# Mutating an antibody against an SB domain-containing protein

The target is an SB domain-containing protein from Pentapetalae, possibly just one domain of it. The binder, an antibody Fv, sits across a helical surface, a short loop and the target's C-terminal tail.

Target sequence: MLSEQIGEVANAIKKMSQNQLDVAELYKEVMEIEGFDEATLAHAFDYLVDKERVAKAFIVKSVKLKKLWLEDFLNRRESGY

Starting antibody: VH: QVQLVQSGAEVKKPGSSVKVSCKASGGTRDYYDISWVRQAPGQGLEWMGWISILSGKNNYAQKFQGRVIITADESSNTAYMELNSLKSEDTAVYYCAKSYWYYDSSSGYYYFTPFDIWGQGTMVTVSS VL: DIVLTQTPLSLPVSLGDQASISCRSSQSLLRSNGNTYLHWYLQKPGQSPKLLIYKVSNRFSGVPDRFSGSGSGTDFTLKISRVEAEDLGVYFCSQLGQKRATTFGAGTKLELK

Modelled complex:
């Protein structure tokens, strides 16, 4: 009874850990994107790490969709007038 | 280094359309913009509009709104400018020019570059 | 729309002269981020324009140090300390506005006397 309950808790913790944002994976996925400068990618990473749901969606995007997200991210933050 | 190569010269009649191409090659960036700028003989430079090669988002100068169509084909890294309802005053050299934008971490702002690379130009002559 | 007014429209020089070209904007080009997106291009006869100076005073790669840009707000100047034959052509100022719209000055033709 008690050992079974401990096993169930351990499995739940493992599932929670598996569903948490992996910051190292996010960093790798962002910084490996070609066609953008390093400062841009670093800034996007800082934004994404603070927005867990957005970051999780970003990680599963194709390379093309990641790039389109980055372009939109930059467009929303363009320093115009 | 990126190079922009444009399609050849064209001779057109009034009322027709022209479509000029601009192929980018030799660079590693794929998020840059192409602007179209024209120059009538003996005249200055006139900006027509821009397009993102990556997304196809664009904007046109008010003067050309309704007559110009700027498109891109990301797979061939080529932008196109189509000008409709041609008039003799549309006789000009049509240039494409490249720009992009970046985050400047020292200032905390995004910047958009000037036109650092230009195509060779395409002469379009509109005559009856 | 922002209007850029260049003076003079024609600037006759002898080789070795100092040249000065003015660009005046109808409204301030200073953005809230502290930058001014005022650029200078040179178009030599039969060639495409080439970037010379960006953001008022920064020389583009490969541009000789005899070229310098200055100014703020609405008034900008391009100077050439000693004109060489390769500097002849038409100089355009430009500005970047909202929605990435670009405006050009009418140009200044630098030519031999």
């Amino acid at each position: 009874m008690l050992s079974e309950q401990i096993g169930e808790v351990a499995n739940a913790i493992k599932k929670m850990s598996q569903n948490q944002l992996d910051v190292a994976e996010l960093y790798k996925e962002v910084m490996e994107i070609e066609g953008f400068d390093e400062a841009t990618l670093a800034h996007a990473f800082d934004y994404l790490v603070d927005k867990e749901r957005v970051a999780k969606a970003f990680i599963v995007k194709s390379v093309k969709l990641k790039k389109l997200w980055l372009e939109d991210f930059l467009n929303r933050r363009e320093s115009g007038y | 280094q990126v190079q922009l190569v444009q399609s050849g010269a064209e001779v057109k009649k009034p009322g027709s359309s022209v479509k000029v191409s601009c192929k980018a090659s030799g660079g590693t960036r794929d998020y840059y913009d192409i602007s179209w700028v024209r120059q009538a003989p003996g005249q200055g430079l006139e900006w027509m509009g821009w397009i993102s090669i990556l997304s196809g988002k664009n904007n046109y100068a008010q003067k050309f709104q309704g007559r110009v169509i700027i498109t891109a084909d990301e797979s061939s890294n080529t932008a196109y400018m189509e000008l409709n309802s041609l008039k003799s005053e549309d006789t000009a050299v049509y240039y494409c020019a490249k720009s992009y934008w970046y985050y400047d971490s020292s200032s905390g702002y995004y910047y958009f570059t000037p036109f650092d690379i230009w195509g060779q130009g395409t002469m379009v002559t509109v005559s009856s | 729309d922002i209007v850029l007014t260049q003076t003079p429209l024609s600037l006759p020089v002898s080789l070795g002269d100092q040249a000065s070209i003015s660009c005046r904007s109808s409204q301030s080009l200073l953005r809230s981020n502290g930058n001014t997106y005022l650029h200078w291009y040179l178009q030599k006869p039969g060639q495409s324009p080439k970037l010379l100076i960006y953001k008022v005073s920064n020389r583009f790669s490969g541009v000789p140090d005899r070229f310098s840009g200055s100014g703020s707000g609405t008034d900008f100047t391009l100077k050439i300390s000693r004109v060489e034959a390769e500097d002849l052509g038409v100089y355009f100022c430009s500005q970047l506005g909202q929605k990435r719209a670009t405006t050009f000055g009418a140009g200044t033709k630098l030519e031999l006397k």

Numbering runs sequentially along each chain. All structures and binding effects here come from computation, not experiment. Each design is compared with the reference, the best design so far, beginning with the starting antibody.

## Heavy-chain Tyr32His, light-chain Asn33Asp and Gln98Lys

With Tyr32His, Asn33Asp and Gln98Lys, the antibody is predicted to bind more tightly and becomes the reference. In light-chain CDR1, Asn33 only grazes target Ser79, whereas Asp33, a good acceptor, hydrogen-bonds to it. Lys98 keeps glutamine's packing against target Tyr81, and heavy-chain position 32 stays clear of the target. Heavy-chain Tyr110 also gains backbone-to-backbone hydrogen bonds with target Arg77 and Ser79. A firmer hold on the tail may explain the result, though no mutation is isolated.

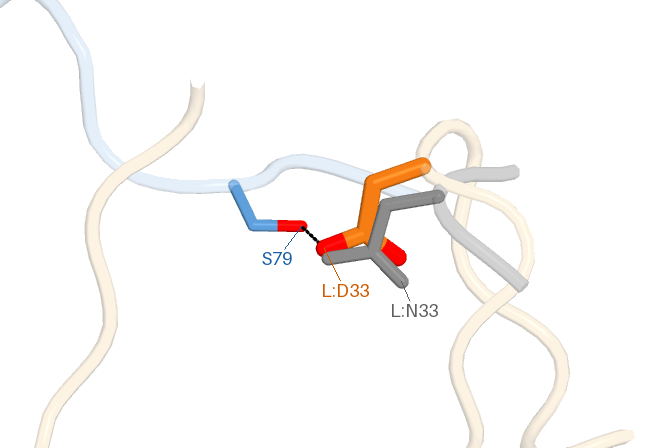
Light-chain Asn33Asp beside target Ser79, with the old side chain gray, the new one orange and target residues blue. In every panel, a dashed line is a polar contact in that particular model; the discussion ignores those that don't recur across predictions.

## Heavy-chain Phe112Leu

Phe112Leu, in CDR3, brings a predicted gain and is carried forward. Phenylalanine brushes target Glu78, the smaller leucine makes no lasting contact, and heavy-chain Trp101 loses its packing on target Asn75. These contacts don't explain the improvement.

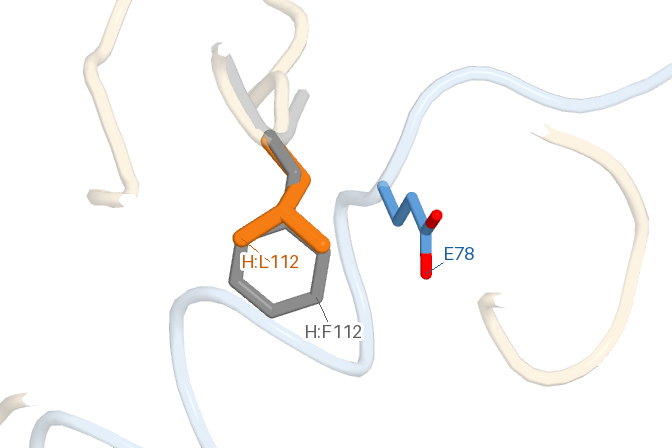
Heavy-chain Phe112Leu with target Glu78.

## Heavy-chain Tyr31Asn, Tyr102Leu and Gly108Leu

Tyr31Asn, Tyr102Leu and Gly108Leu leave predicted binding about the same, so the reference stays. Asn31 packs on target Phe36 as tyrosine does, while the leucines remain peripheral. Light-chain Arg31 gains a salt bridge to target Glu78, but heavy-chain Tyr110 loses its backbone bond to target Ser79, so the shifts may cancel.

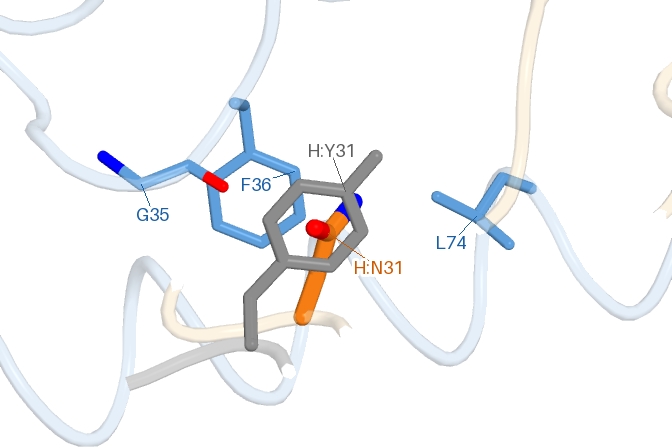
Heavy-chain Tyr31Asn with target Gly35, Phe36 and Leu74.

## Heavy-chain Tyr110Met, light-chain Asp33Ser and Tyr37Asp

Combining Tyr110Met, Asp33Ser and Tyr37Asp produces a large predicted loss, with no reliable binding position. In the reference, Tyr110 in CDR3 nestles among target Thr40, His43, Phe73, Leu74 and Arg77 and hydrogen-bonds to His43. Methionine has neither its ring nor its hydroxyl, making this a likely cause. However, both light-chain mutations also alter residues beside target Ser79.

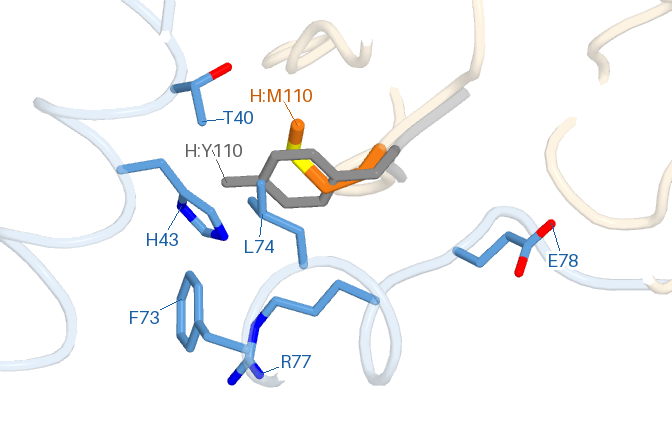
Heavy-chain Tyr110Met with target Thr40, His43, Phe73, Leu74, Arg77 and Glu78.

## Light-chain Leu96Met

Leu96Met, in CDR3, makes little predicted difference and is not kept. Leucine's backbone hydrogen bond to target Tyr81 gives way to a glancing contact, and light-chain Asp33 loses its bond to target Ser79. New packing by heavy-chain Trp101 and light-chain Arg31 may compensate.

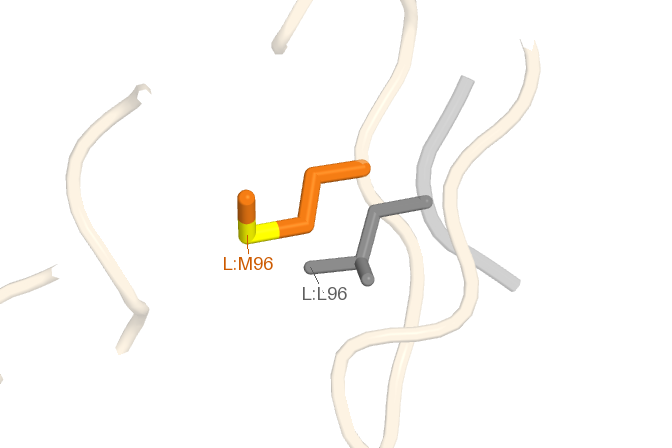
Light-chain Leu96Met, with no target residue near enough to draw.

## Heavy-chain Ser52Phe

The Ser52Phe design is predicted to bind far more weakly and cannot be placed with confidence. Ser52, in CDR2, hydrogen-bonds to target Glu71. Phenylalanine removes the hydroxyl and probably crowds the carboxylate with a nonpolar ring. With just one mutation involved, the loss traces to this position.

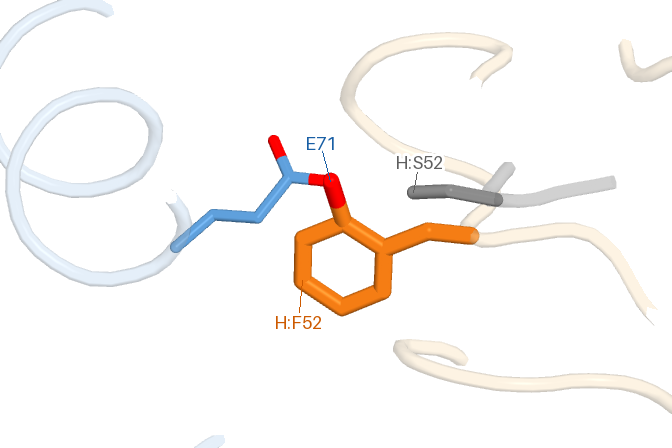
Heavy-chain Ser52Phe beside target Glu71.

## Heavy-chain Asp30Trp and Ser55Gln, light-chain Tyr37Trp

Asp30Trp, Ser55Gln and Tyr37Trp together cause a steep predicted loss, leaving the complex uncertain. Tryptophan cannot replace Asp30's salt bridge to target Lys67. Glutamine can donate hydrogen bonds, but may be too long to copy Ser55's bond to target Glu71. Trp37 adds bulk near target Ser79. Any of these could contribute.

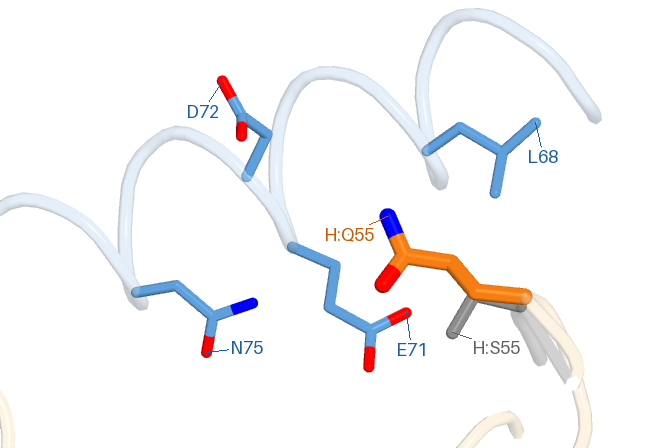
Heavy-chain Ser55Gln with target Leu68, Glu71, Asp72 and Asn75.

## Heavy-chain Tyr102Lys, light-chain Ala101Arg

Tyr102Lys with Ala101Arg is predicted to bind more tightly, giving a new reference. Lys102, like the tyrosine, only skims target Asp37, and light-chain position 101 has no stable contact either way. The added positive charges may suit the site's acidic residues, although neither forms a salt bridge. Elsewhere, heavy-chain Tyr31 gains a backbone bond to target Gly35, and heavy-chain Tyr109 packs on target Glu78.

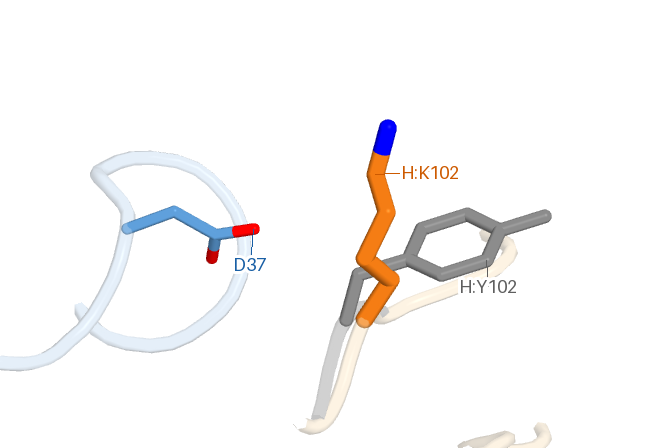
Heavy-chain Tyr102Lys near target Asp37.

## Heavy-chain Ser55Glu, Tyr109Phe and Tyr111Ala

For Ser55Glu, Tyr109Phe and Tyr111Ala, the result is a large predicted loss and no dependable structure. Glu55 replaces a hydrogen-bond donor to target Glu71 with a like charge, which probably repels it. Phe109 retains the ring that lies against target Glu78 and Ser79. Tyr111 has no regular target contact, but could support CDR3's shape.

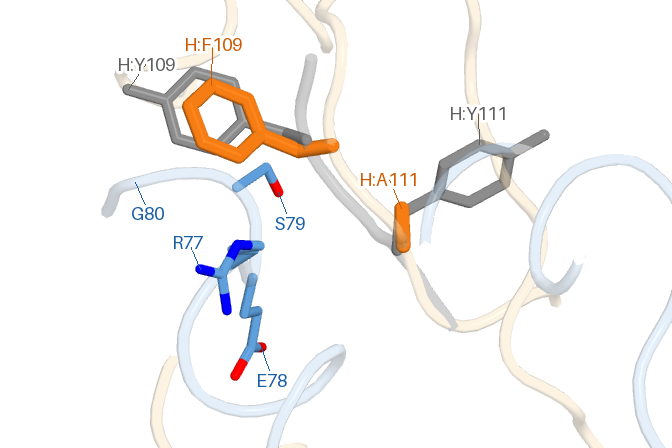
Heavy-chain Tyr109Phe and Tyr111Ala, overlaid on the reference pose, with target Arg77, Glu78, Ser79 and Gly80.

## Heavy-chain Tyr103Phe, light-chain Arg31Asn and Arg100Tyr

The design with Tyr103Phe, Arg31Asn and Arg100Tyr is predicted to bind much more weakly, and its placement is unresolved. Arg31 hydrogen-bonds to both the side chain and backbone of target Ser79 and packs on target Tyr81, a span asparagine probably cannot cover. The mutations also remove Arg100, which bonds to target Asn75, and the hydroxyl of Tyr103, which rests on target Ala39 and His43.

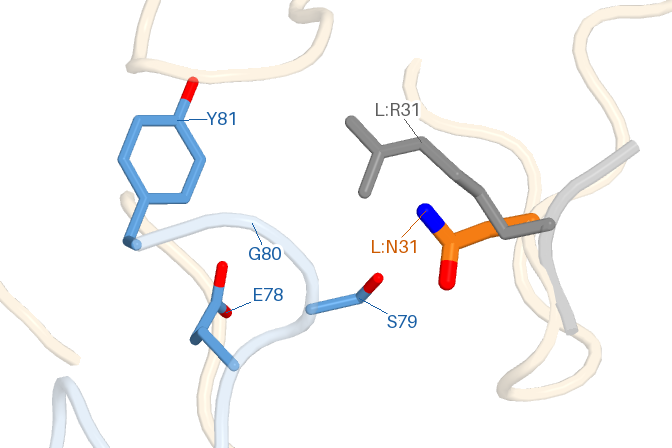
Light-chain Arg31Asn with target Glu78, Ser79, Gly80 and Tyr81.

## Heavy-chain Trp101Pro

Predicted binding holds roughly steady with Trp101Pro, and the reference stands. This CDR3 tryptophan packs on target Leu74 and Glu78, while proline keeps only Leu74. The contacts recently gained by heavy-chain Tyr31 and Tyr109 disappear, but light-chain Gln95 bonds to target Tyr81. The large ring seems dispensable here.

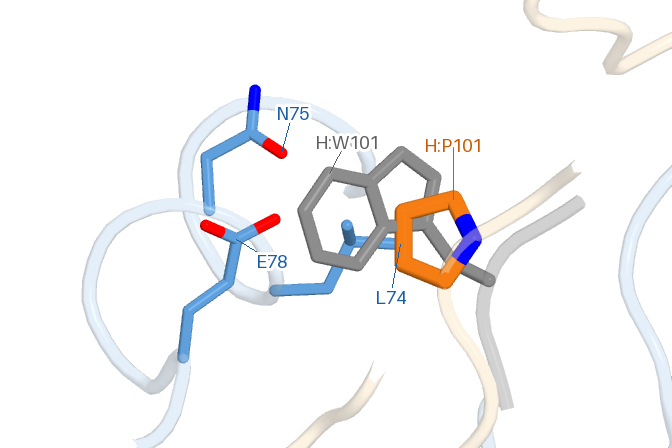
Heavy-chain Trp101Pro with target Leu74, Asn75 and Glu78.

## Heavy-chain Arg29Ser, light-chain Arg31His and Lys98Pro

Arg29Ser, Arg31His and Lys98Pro add up to a large predicted loss. His31 packs on target Gly80 and Tyr81 and hydrogen-bonds to the latter, but gives up arginine's bonds to target Ser79, a plausible cause. Pro98 packs against Tyr81 more than lysine does, and heavy-chain position 29 grazes target Gly35 with either side chain.

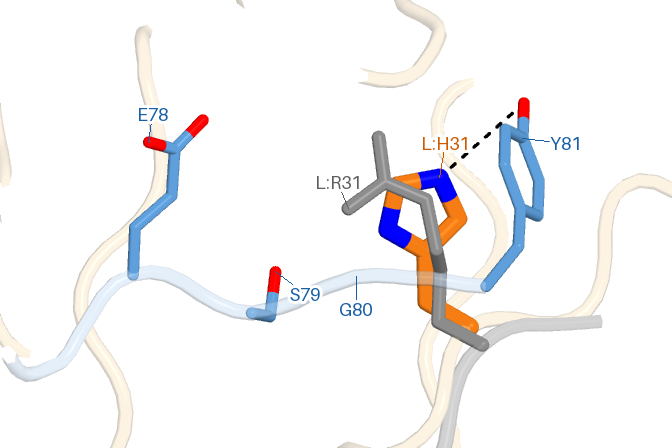
Light-chain Arg31His with target Glu78, Ser79, Gly80 and Tyr81.

## Heavy-chain Tyr103Leu, light-chain Lys98Pro and Arg100His

Tyr103Leu, Lys98Pro and Arg100His yield a predicted gain, and all three enter the reference. Leu103 preserves the packing on target Ala39 and His43, while His100 gives up the bond to target Asn75. Pro98's compact ring settles against target Gly80 and Tyr81, with light-chain Ile2 and Gln95 also engaging Tyr81. Enclosing that terminal residue may help. Pro98 also appears in the previous design, which suggests the trouble there lies with its companions.

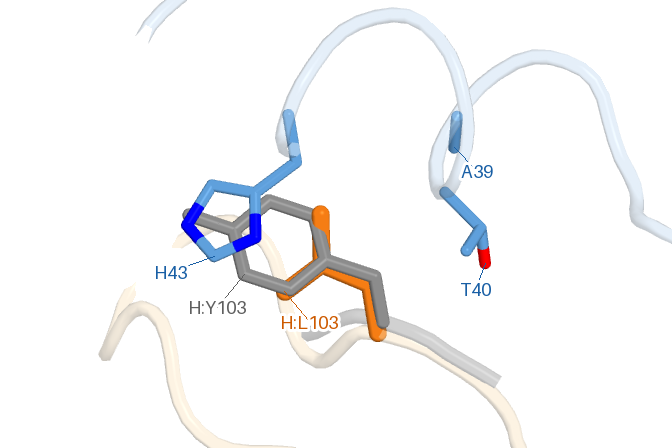
Heavy-chain Tyr103Leu with target Ala39, Thr40 and His43.

## Heavy-chain Tyr100Lys and Leu103Tyr

Tyr100Lys and Leu103Tyr give no clear predicted change and are not retained. Position 100 stays off the target, and the restored Tyr103 covers target Ala39 and His43 just as leucine does. Either side chain seems adequate, hinting that the preceding gain comes from the light-chain mutations.

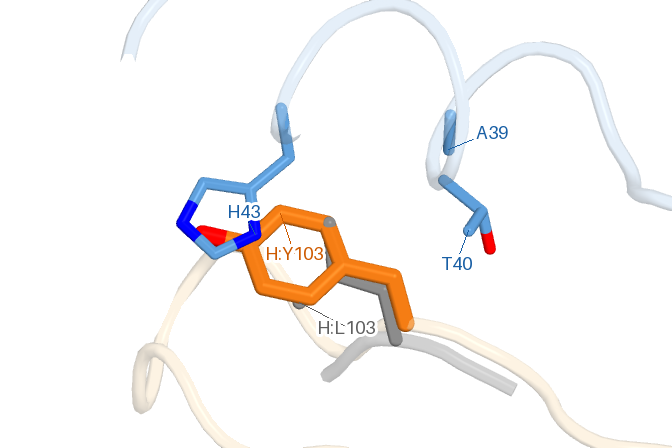
Heavy-chain Leu103Tyr with target Ala39, Thr40 and His43.

## Heavy-chain Trp101Gln and Tyr110Asn, light-chain Arg31Met

With Trp101Gln, Tyr110Asn and Arg31Met, the antibody is predicted to bind far more weakly. Asn110 still reaches target Leu74 and Arg77 but loses Thr40, His43 and Phe73. Met31 packs along the tail, yet lacks arginine's salt bridge to target Glu78 and hydrogen bonds to Ser79. Gln101 makes only faint contacts. Since proline is tolerated at 101, the other two mutations are likelier causes.

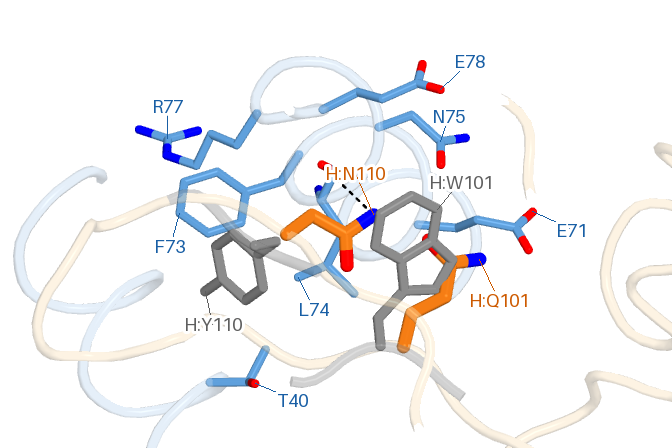
Heavy-chain Tyr110Asn and Trp101Gln with target Thr40, Glu71 and Phe73, Leu74, Asn75, Arg77 and Glu78.

## What the predictions favor

The best design is the reference established by Tyr103Leu, Lys98Pro and Arg100His. It has a confidently modelled interface and is predicted to bind much more tightly than the start. Altogether it carries heavy-chain Tyr32His, Tyr102Lys, Tyr103Leu and Phe112Leu, and light-chain Asn33Asp, Gln98Pro, Arg100His and Ala101Arg.

Final antibody: VH: QVQLVQSGAEVKKPGSSVKVSCKASGGTRDYHDISWVRQAPGQGLEWMGWISILSGKNNYAQKFQGRVIITADESSNTAYMELNSLKSEDTAVYYCAKSYWKLDSSSGYYYLTPFDIWGQGTMVTVSS VL: DIVLTQTPLSLPVSLGDQASISCRSSQSLLRSDGNTYLHWYLQKPGQSPKLLIYKVSNRFSGVPDRFSGSGSGTDFTLKISRVEAEDLGVYFCSQLGPKHRTTFGAGTKLELK

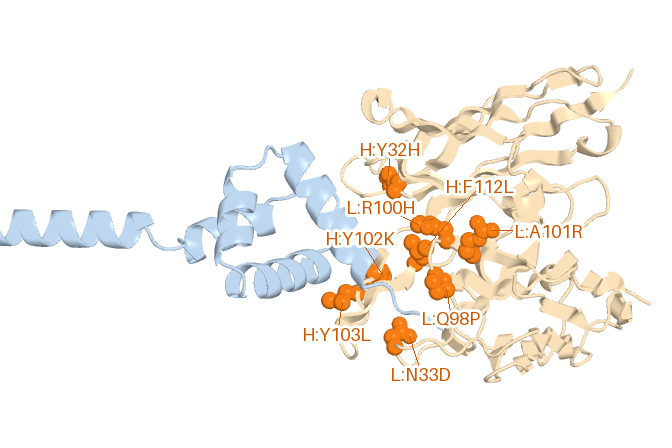
The final complex, with the target pale blue, the binder pale orange and side chains that differ from the start as orange spheres.

On the heavy-chain side, the predictions favor small hydroxyl side chains at 52 and 55 facing target Glu71, with Leu54 packing alongside. They favor tyrosine at 110, reaching between target His43 and Leu74. Position 103 accepts leucine or tyrosine, and 101 tolerates proline.

On the light-chain side, they favor holding the target's tail with a long, positive hydrogen-bond donor at 31, an acceptor at 33 for Ser79, and proline at 98 against Gly80 and Tyr81.

They disfavor bulk or negative charge beside target Glu71, and replacing heavy-chain Tyr110 or light-chain Arg31. Of these warnings, only the one against phenylalanine at heavy-chain 52 rests on an isolated mutation; the rest are inferred from combinations.